The surface we set out to cover ran across helices, strand residues and loops, mixing leucines, valines, prolines and phenylalanines with charged side chains. It belonged to large ribosomal subunit protein uL23 from Rhodopirellula baltica.

Here was the target: MSAIQPPKPVERKIELEPHQILLKPLVTEKGVHRATRNNQYAFQIHRDATKLDVKKAVEHLFDVKVLKVRTQTRKGKARRFKYKIGRTSDWKKAIVSLHEDHRIDFF

And here was our starting minibinder, with two helices in 75 residues: QEYDEYGLSAASRELIRQGREEFQRRTREAVERARREGARDLEARIQEIVDRYMGPFMALVRQVYEARRRALEQQ

The two are predicted to dock like this:
Amino acid sequence: MSAIQPPKPVERKIELEPHQILLKPLVTEKGVHRATRNNQYAFQIHRDATKLDVKKAVEHLFDVKVLKVRTQTRKGKARRFKYKIGRTSDWKKAIVSLHEDHRIDFF
Amino acid sequence: QEYDEYGLSAASRELIRQGREEFQRRTREAVERARREGARDLEARIQEIVDRYMGPFMALVRQVYEARRRALEQQ
Repeated sequence: MSAIQPPKPVERKIELEPHQILLKPLVTEKGVHRATRNNQYAFQIHRDATKLDVKKAVEHLFDVKVLKVRTQTRKGKARRFKYKIGRTSDWKKAIVSLHEDHRIDFF
Repeated sequence: QEYDEYGLSAASRELIRQGREEFQRRTREAVERARREGARDLEARIQEIVDRYMGPFMALVRQVYEARRRALEQQ
């Protein structure tokens, strides 16, 4: 198991369990193409999840080898509900690249 | 006898494996059914199906980790 990498990540939360890290697979047309052509899978993840958290969770839950994880924090969108201006919550996306011999069968 | 980095027993890992296989099987069957039905927005339908069957799988994973946490508290 890999140790925490320097610089030290912010360690303000109790260890996230795999089901808390991976929130839902993102099945969009772009995501389907990534899985089919590049063996890359998109997930909505916990906002506090690190790349290592995601790698471990995917490997553990799907019994696959993860080569790379890229994460993106997406800002919530400004929304108008009649007279109110507010924002949806920020959310986090991960793109997970698997070893060529492994795949996740969502469909 | 504690073995993997998550502190899970072999039995717990087997439960997760079985749950994963069931999730994948049910999801594939439902997607195939949706294709036969000629779903107009197949992408959105697949997302709904995946979300539906991933829920029970994640509930199983949660139960496994709750059992692990209780076992660790007894040390």

Every structure and outcome you will meet was computed, and none was measured. A script chose the substitutions, applying them to the best design so far, which I will call the incumbent.

## Design 1: V50I

The predicted interface after V50I was about as stable as before. On the binder's second helix, isoleucine lay against target P25 and F106, just as valine had. The starting design stayed.

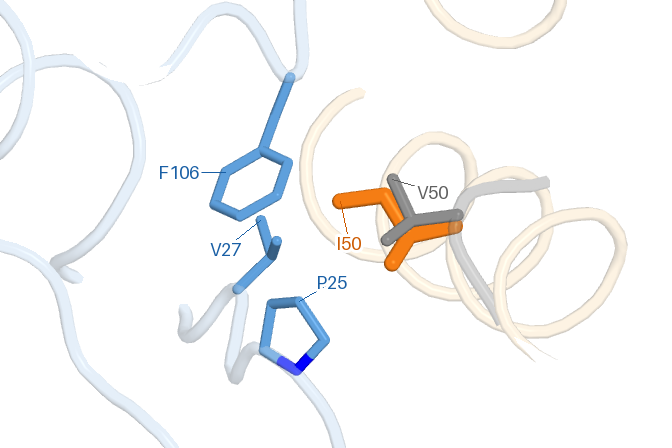
V50I beside target P25, V27 and F106, with the old side chain gray, the new one orange and target residues blue. These views use one predicted model apiece and draw its polar contacts as dashes; the text follows the consensus of the predictions, so the two can differ.

## Design 2: V61T

V61T was flagged as probably indistinguishable from the incumbent in predicted binding, and was not kept. Threonine, shaped much like valine, preserved this second-helix contact with target H19 and L61.

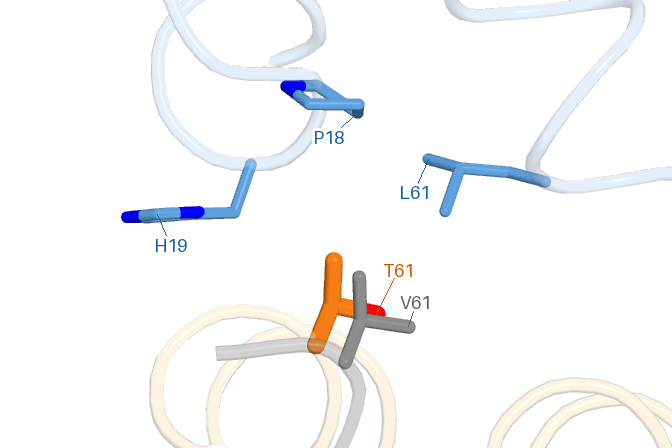
V61T with target P18, H19 and L61.

## Design 3: R69K

Had R69K been adopted, the target was expected to be held about equally tightly. Lysine, late in the second helix, lost arginine's salt bridge to target E17, suggesting that the bridge mattered little.

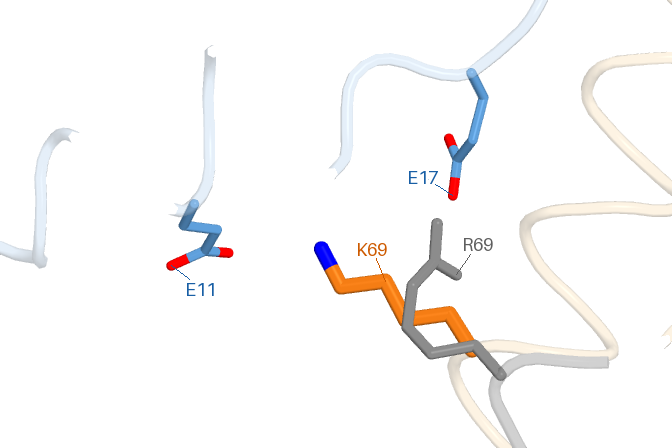
R69K with target E11 and E17.

## Design 4: R20K+D51P+R69M

The modelled interface after R20K+D51P+R69M was less stable, so the incumbent stood. On the first helix, K20 still met target F62 and D63 but lost the hydrogen bond to the target's L61 backbone. The other substitutions removed salt bridges to target K24 and E17, and binder Q47 lost its bond to target P25. Proline may have disturbed the second helix, though its effect was not isolated.

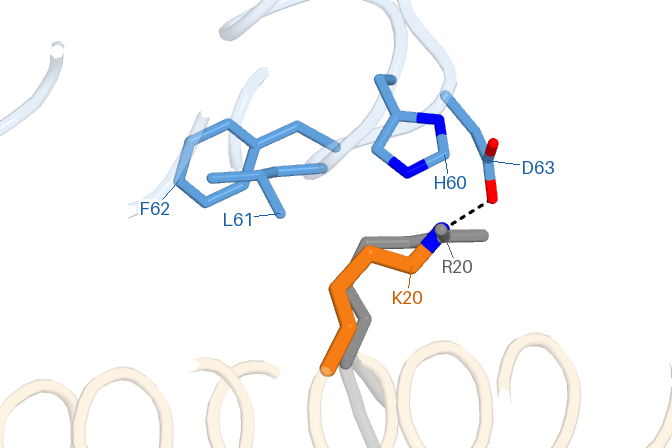
R20K with target H60, L61, F62 and D63.

## Design 5: L8E+F57I+R62K

L8E+F57I+R62K was predicted to be far looser than the incumbent, and was discarded. Previously, binder loop residue L8 had grazed target H60, while second-helix F57 and R62 met target L61 and H19. Now the binder could not be placed reliably, leaving no contacts to interpret.

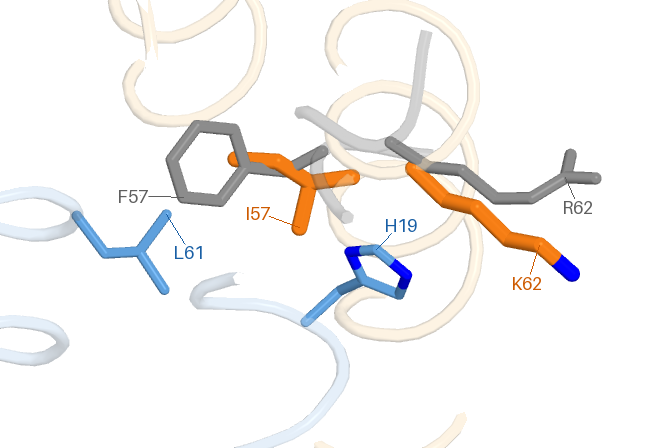
R62K and F57I with target H19 and L61.

## Design 6: R13D

Had we adopted R13D, the predicted hold would have been about the same. This first-helix arginine had no lasting partner, and aspartate only brushed target H60. New contacts elsewhere, with target F107 and L26, brought no evident benefit.

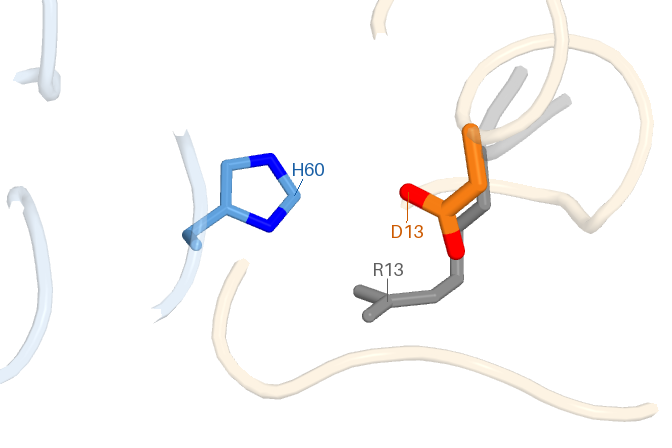
R13D with target H60.

## Design 7: D51N

After D51N, the computed interface was plausibly as stable as before, and the incumbent remained. A second-helix salt bridge to target K24 gave way to glancing contact with K24 and P25, so this charge pair seemed dispensable.

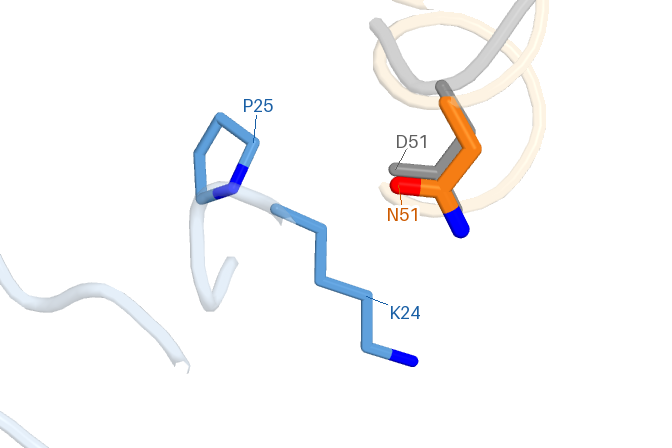
D51N with target K24 and P25.

## Design 8: R13E

R13E came out as probably indistinguishable from the incumbent in modelled binding, and was set aside. Where arginine had made no steady contact, glutamate merely skimmed target H60, like the shorter aspartate.

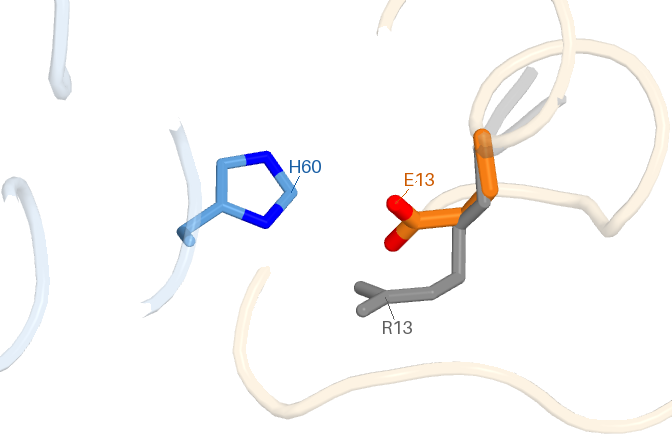
R13E with target H60.

## Design 9: F57L

With F57L, the target was expected to be held about equally tightly, so nothing was carried forward. Leucine gave up the ring's contact with target L61. New first-helix contacts with target D105 and F107 may have compensated.

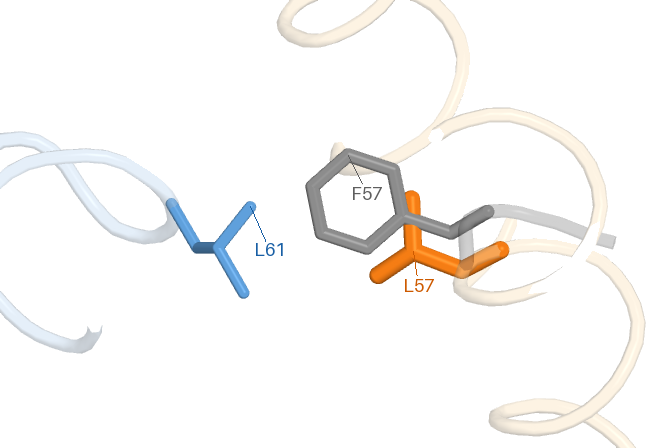
F57L with target L61.

## Design 10: Q47I

The predicted interface after Q47I was less stable, and glutamine stayed. From the second helix, its amide had hydrogen-bonded to the backbone of target P25 and V27. Isoleucine rested against target V27 and T28 but could not supply those bonds, a likely reason for the decline. Neighbouring binder residues also lost contacts with target K24, P25 and V27, although others formed elsewhere.

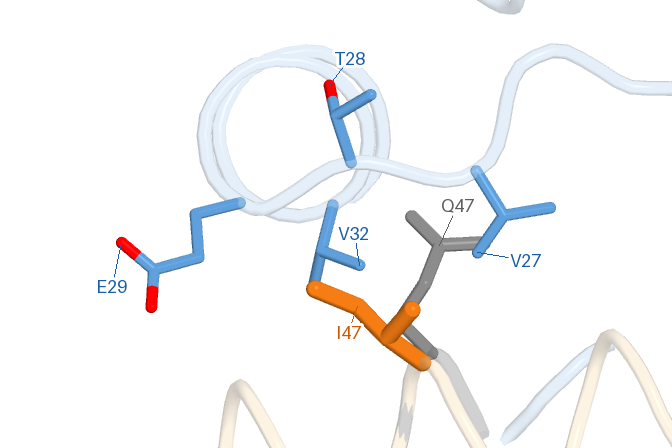
Q47I with target V27, T28, E29 and V32, the old binder overlaid on the new pose.

## Design 11: E29A+V50I+Y65F

E29A+V50I+Y65F was predicted to bind more tightly, and became the incumbent. Binder position 29, on the first helix, had no steady partner before or after, and I50 still met target P25 and F106. On the second helix, F65 stayed against target E17 and P18 but lost tyrosine's hydrogen bond to H60. Meanwhile, binder Q24 gained a bond to the backbone of target D105. V50I alone had been neutral, and the contacts did not reveal which substitution helped.

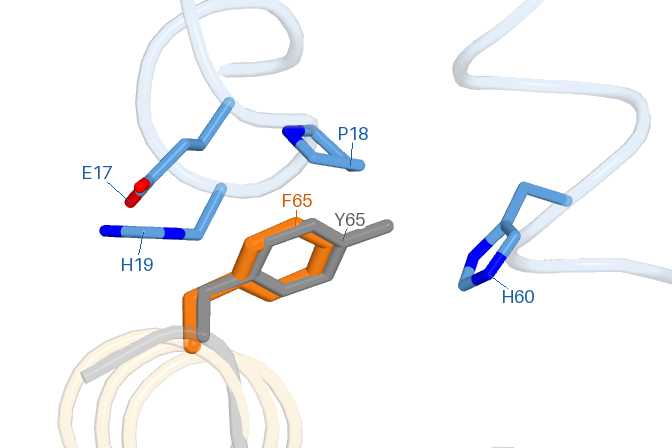
Y65F with target E17, P18, H19 and H60.

## Design 12: L8E

Had L8E been adopted, the target was expected to be held more weakly. The binder's loop lost only a faint touch on target H60, which hardly explained the result.

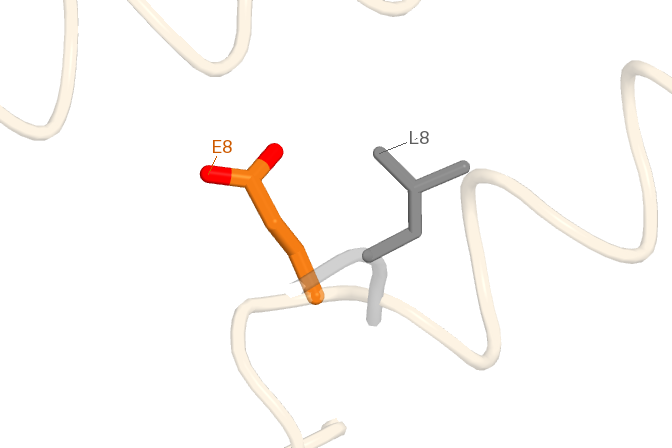
L8E, the old binder overlaid on the new pose, with no target residue near enough to draw.

## Design 13: Q24R

The modelled interface after Q24R was about as stable as before, so glutamine remained. Arginine exchanged the bond to target D105's backbone for a salt bridge with that residue and packing against it and F107, apparently an even trade.

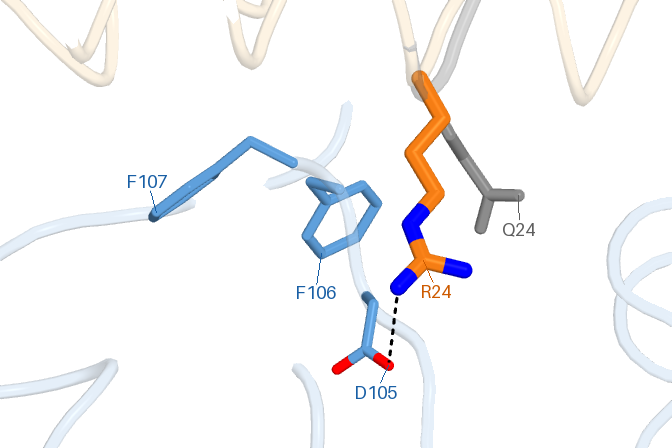
Q24R with target D105, F106 and F107.

## Design 14: E43R

E43R was flagged as probably tighter in predicted binding, and was carried forward. Early in the second helix, glutamate had touched target T28 and bonded to the backbone of target E29, placing like charges close together. Arginine formed a salt bridge with that E29 and extended its packing to target V27 and V32. Turning repulsion into attraction plausibly drove the gain. Binder R35 also bonded to the backbone of target V32, despite nearing the target's positive R37.

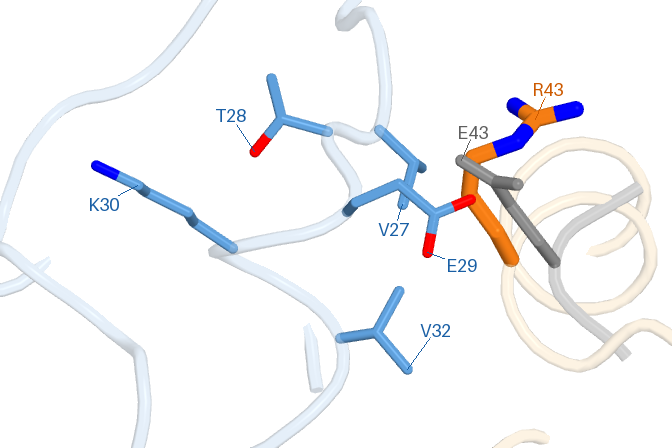
E43R with target V27, T28, E29, K30 and V32.

## Design 15: R13H+R62Q+F65Y

Had we adopted R13H+R62Q+F65Y, the predicted hold would have been weaker. Binder R13 by now hydrogen-bonded to target H60, and histidine lost that link. Binder Q62 still met target H19, while Y65 met target E17 and P18 without regaining its bond to H60. No single substitution could be blamed, particularly as position 13 had tolerated changes earlier.

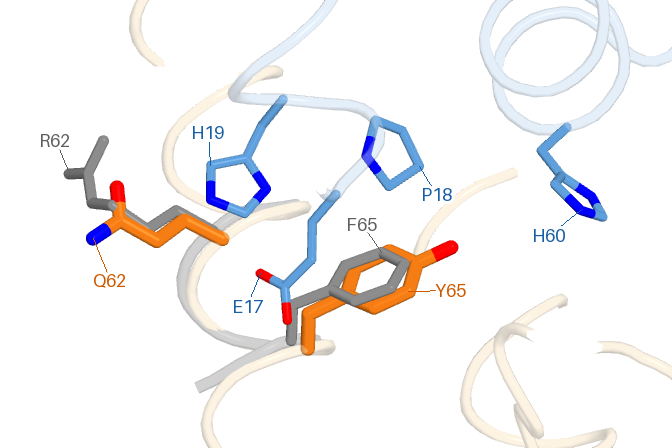
F65Y and R62Q with target E17, P18, H19 and H60.

## Design 16: M54W

The computed interface after M54W was more stable, giving a new incumbent. In the middle of the second helix, methionine had rested on target P25. Tryptophan spread across target L22, L23, K24, P25 and F62, and hydrogen-bonded to the backbone of L22 and L23. Its broad ring and NH donor seemed to suit a hydrophobic patch with accessible backbone, outweighing packing lost by binder Q24 and M58.

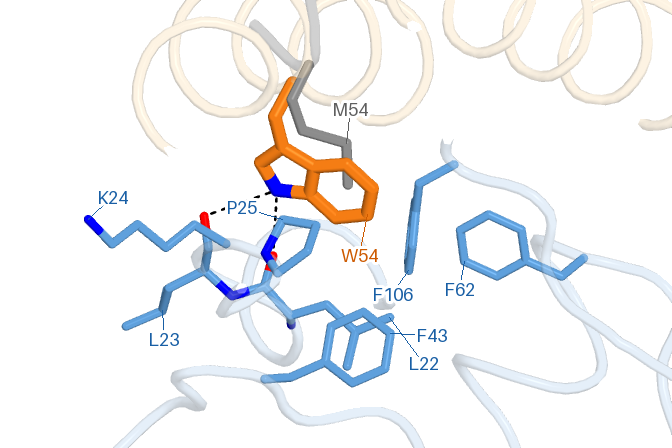
M54W with target L22, L23, K24, P25, F43, F62 and F106.

## Design 17: I50L

I50L was probably indistinguishable from the incumbent in predicted binding, and was not kept. Leucine retained target P25 and F106 while trading F107 for V27, suggesting that the exact branching mattered little here.

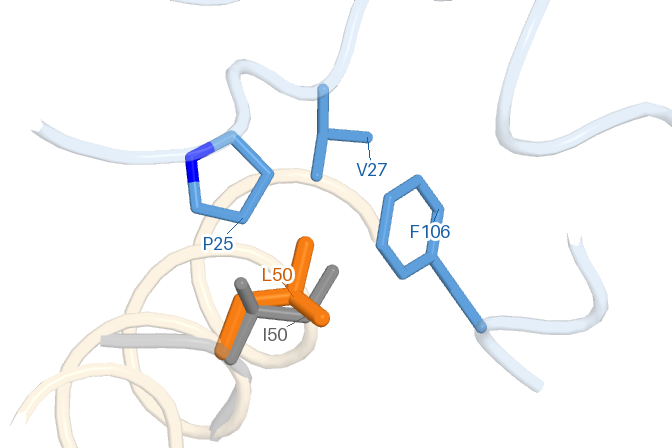
I50L with target P25, V27 and F106, the old binder overlaid on the new pose.

## What the predictions favored

The best was design 16, carrying E29A+E43R+V50I+M54W+Y65F. It was predicted to bind far better than the start, with a confidently modelled interface.

Its sequence was: QEYDEYGLSAASRELIRQGREEFQRRTRAAVERARREGARDLRARIQEIIDRYWGPFMALVRQVFEARRRALEQQ

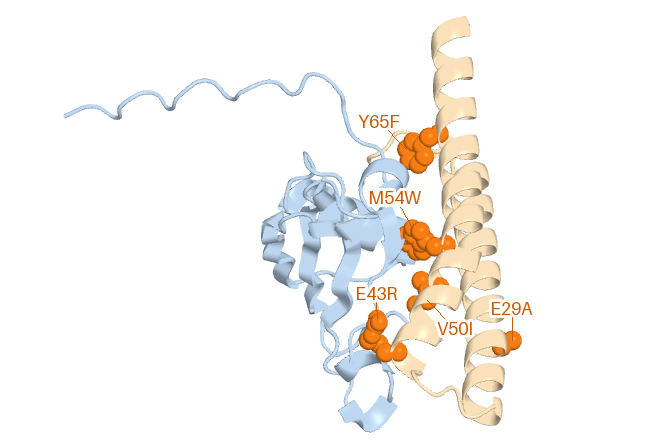
The final complex, with the target pale blue, the binder pale orange and the substituted side chains as orange spheres.

So what did this target want? Along the binder's second helix, the predictions favored arginine at 43 opposite target E29, glutamine at 47 bonding to the backbone of target P25 and V27, and tryptophan at 54 covering target L22 through P25. Position 50 accepted valine, isoleucine or leucine. Further along, binder M58 and V61 covered target H19 and L61, and F65 lay on target E17 and P18, although F65 and binder A29 were favored only as part of a combination.

On the first helix, hydrophobic F23 and V31 met target F106 and F107, while arginines at 13 and 20 paired with target D63. Their individual worth in the final design was untested.

The predictions argued against an acid at binder position 43 or 8, against exchanging the amide at 47 for isoleucine and, less certainly, against proline within the second helix. Salt bridges from binder positions 51 and 69 could each be spared. The clearest predicted gains came from answering the target's acidic E29 with a positive charge and from combining broad packing with hydrogen bonds to its backbone.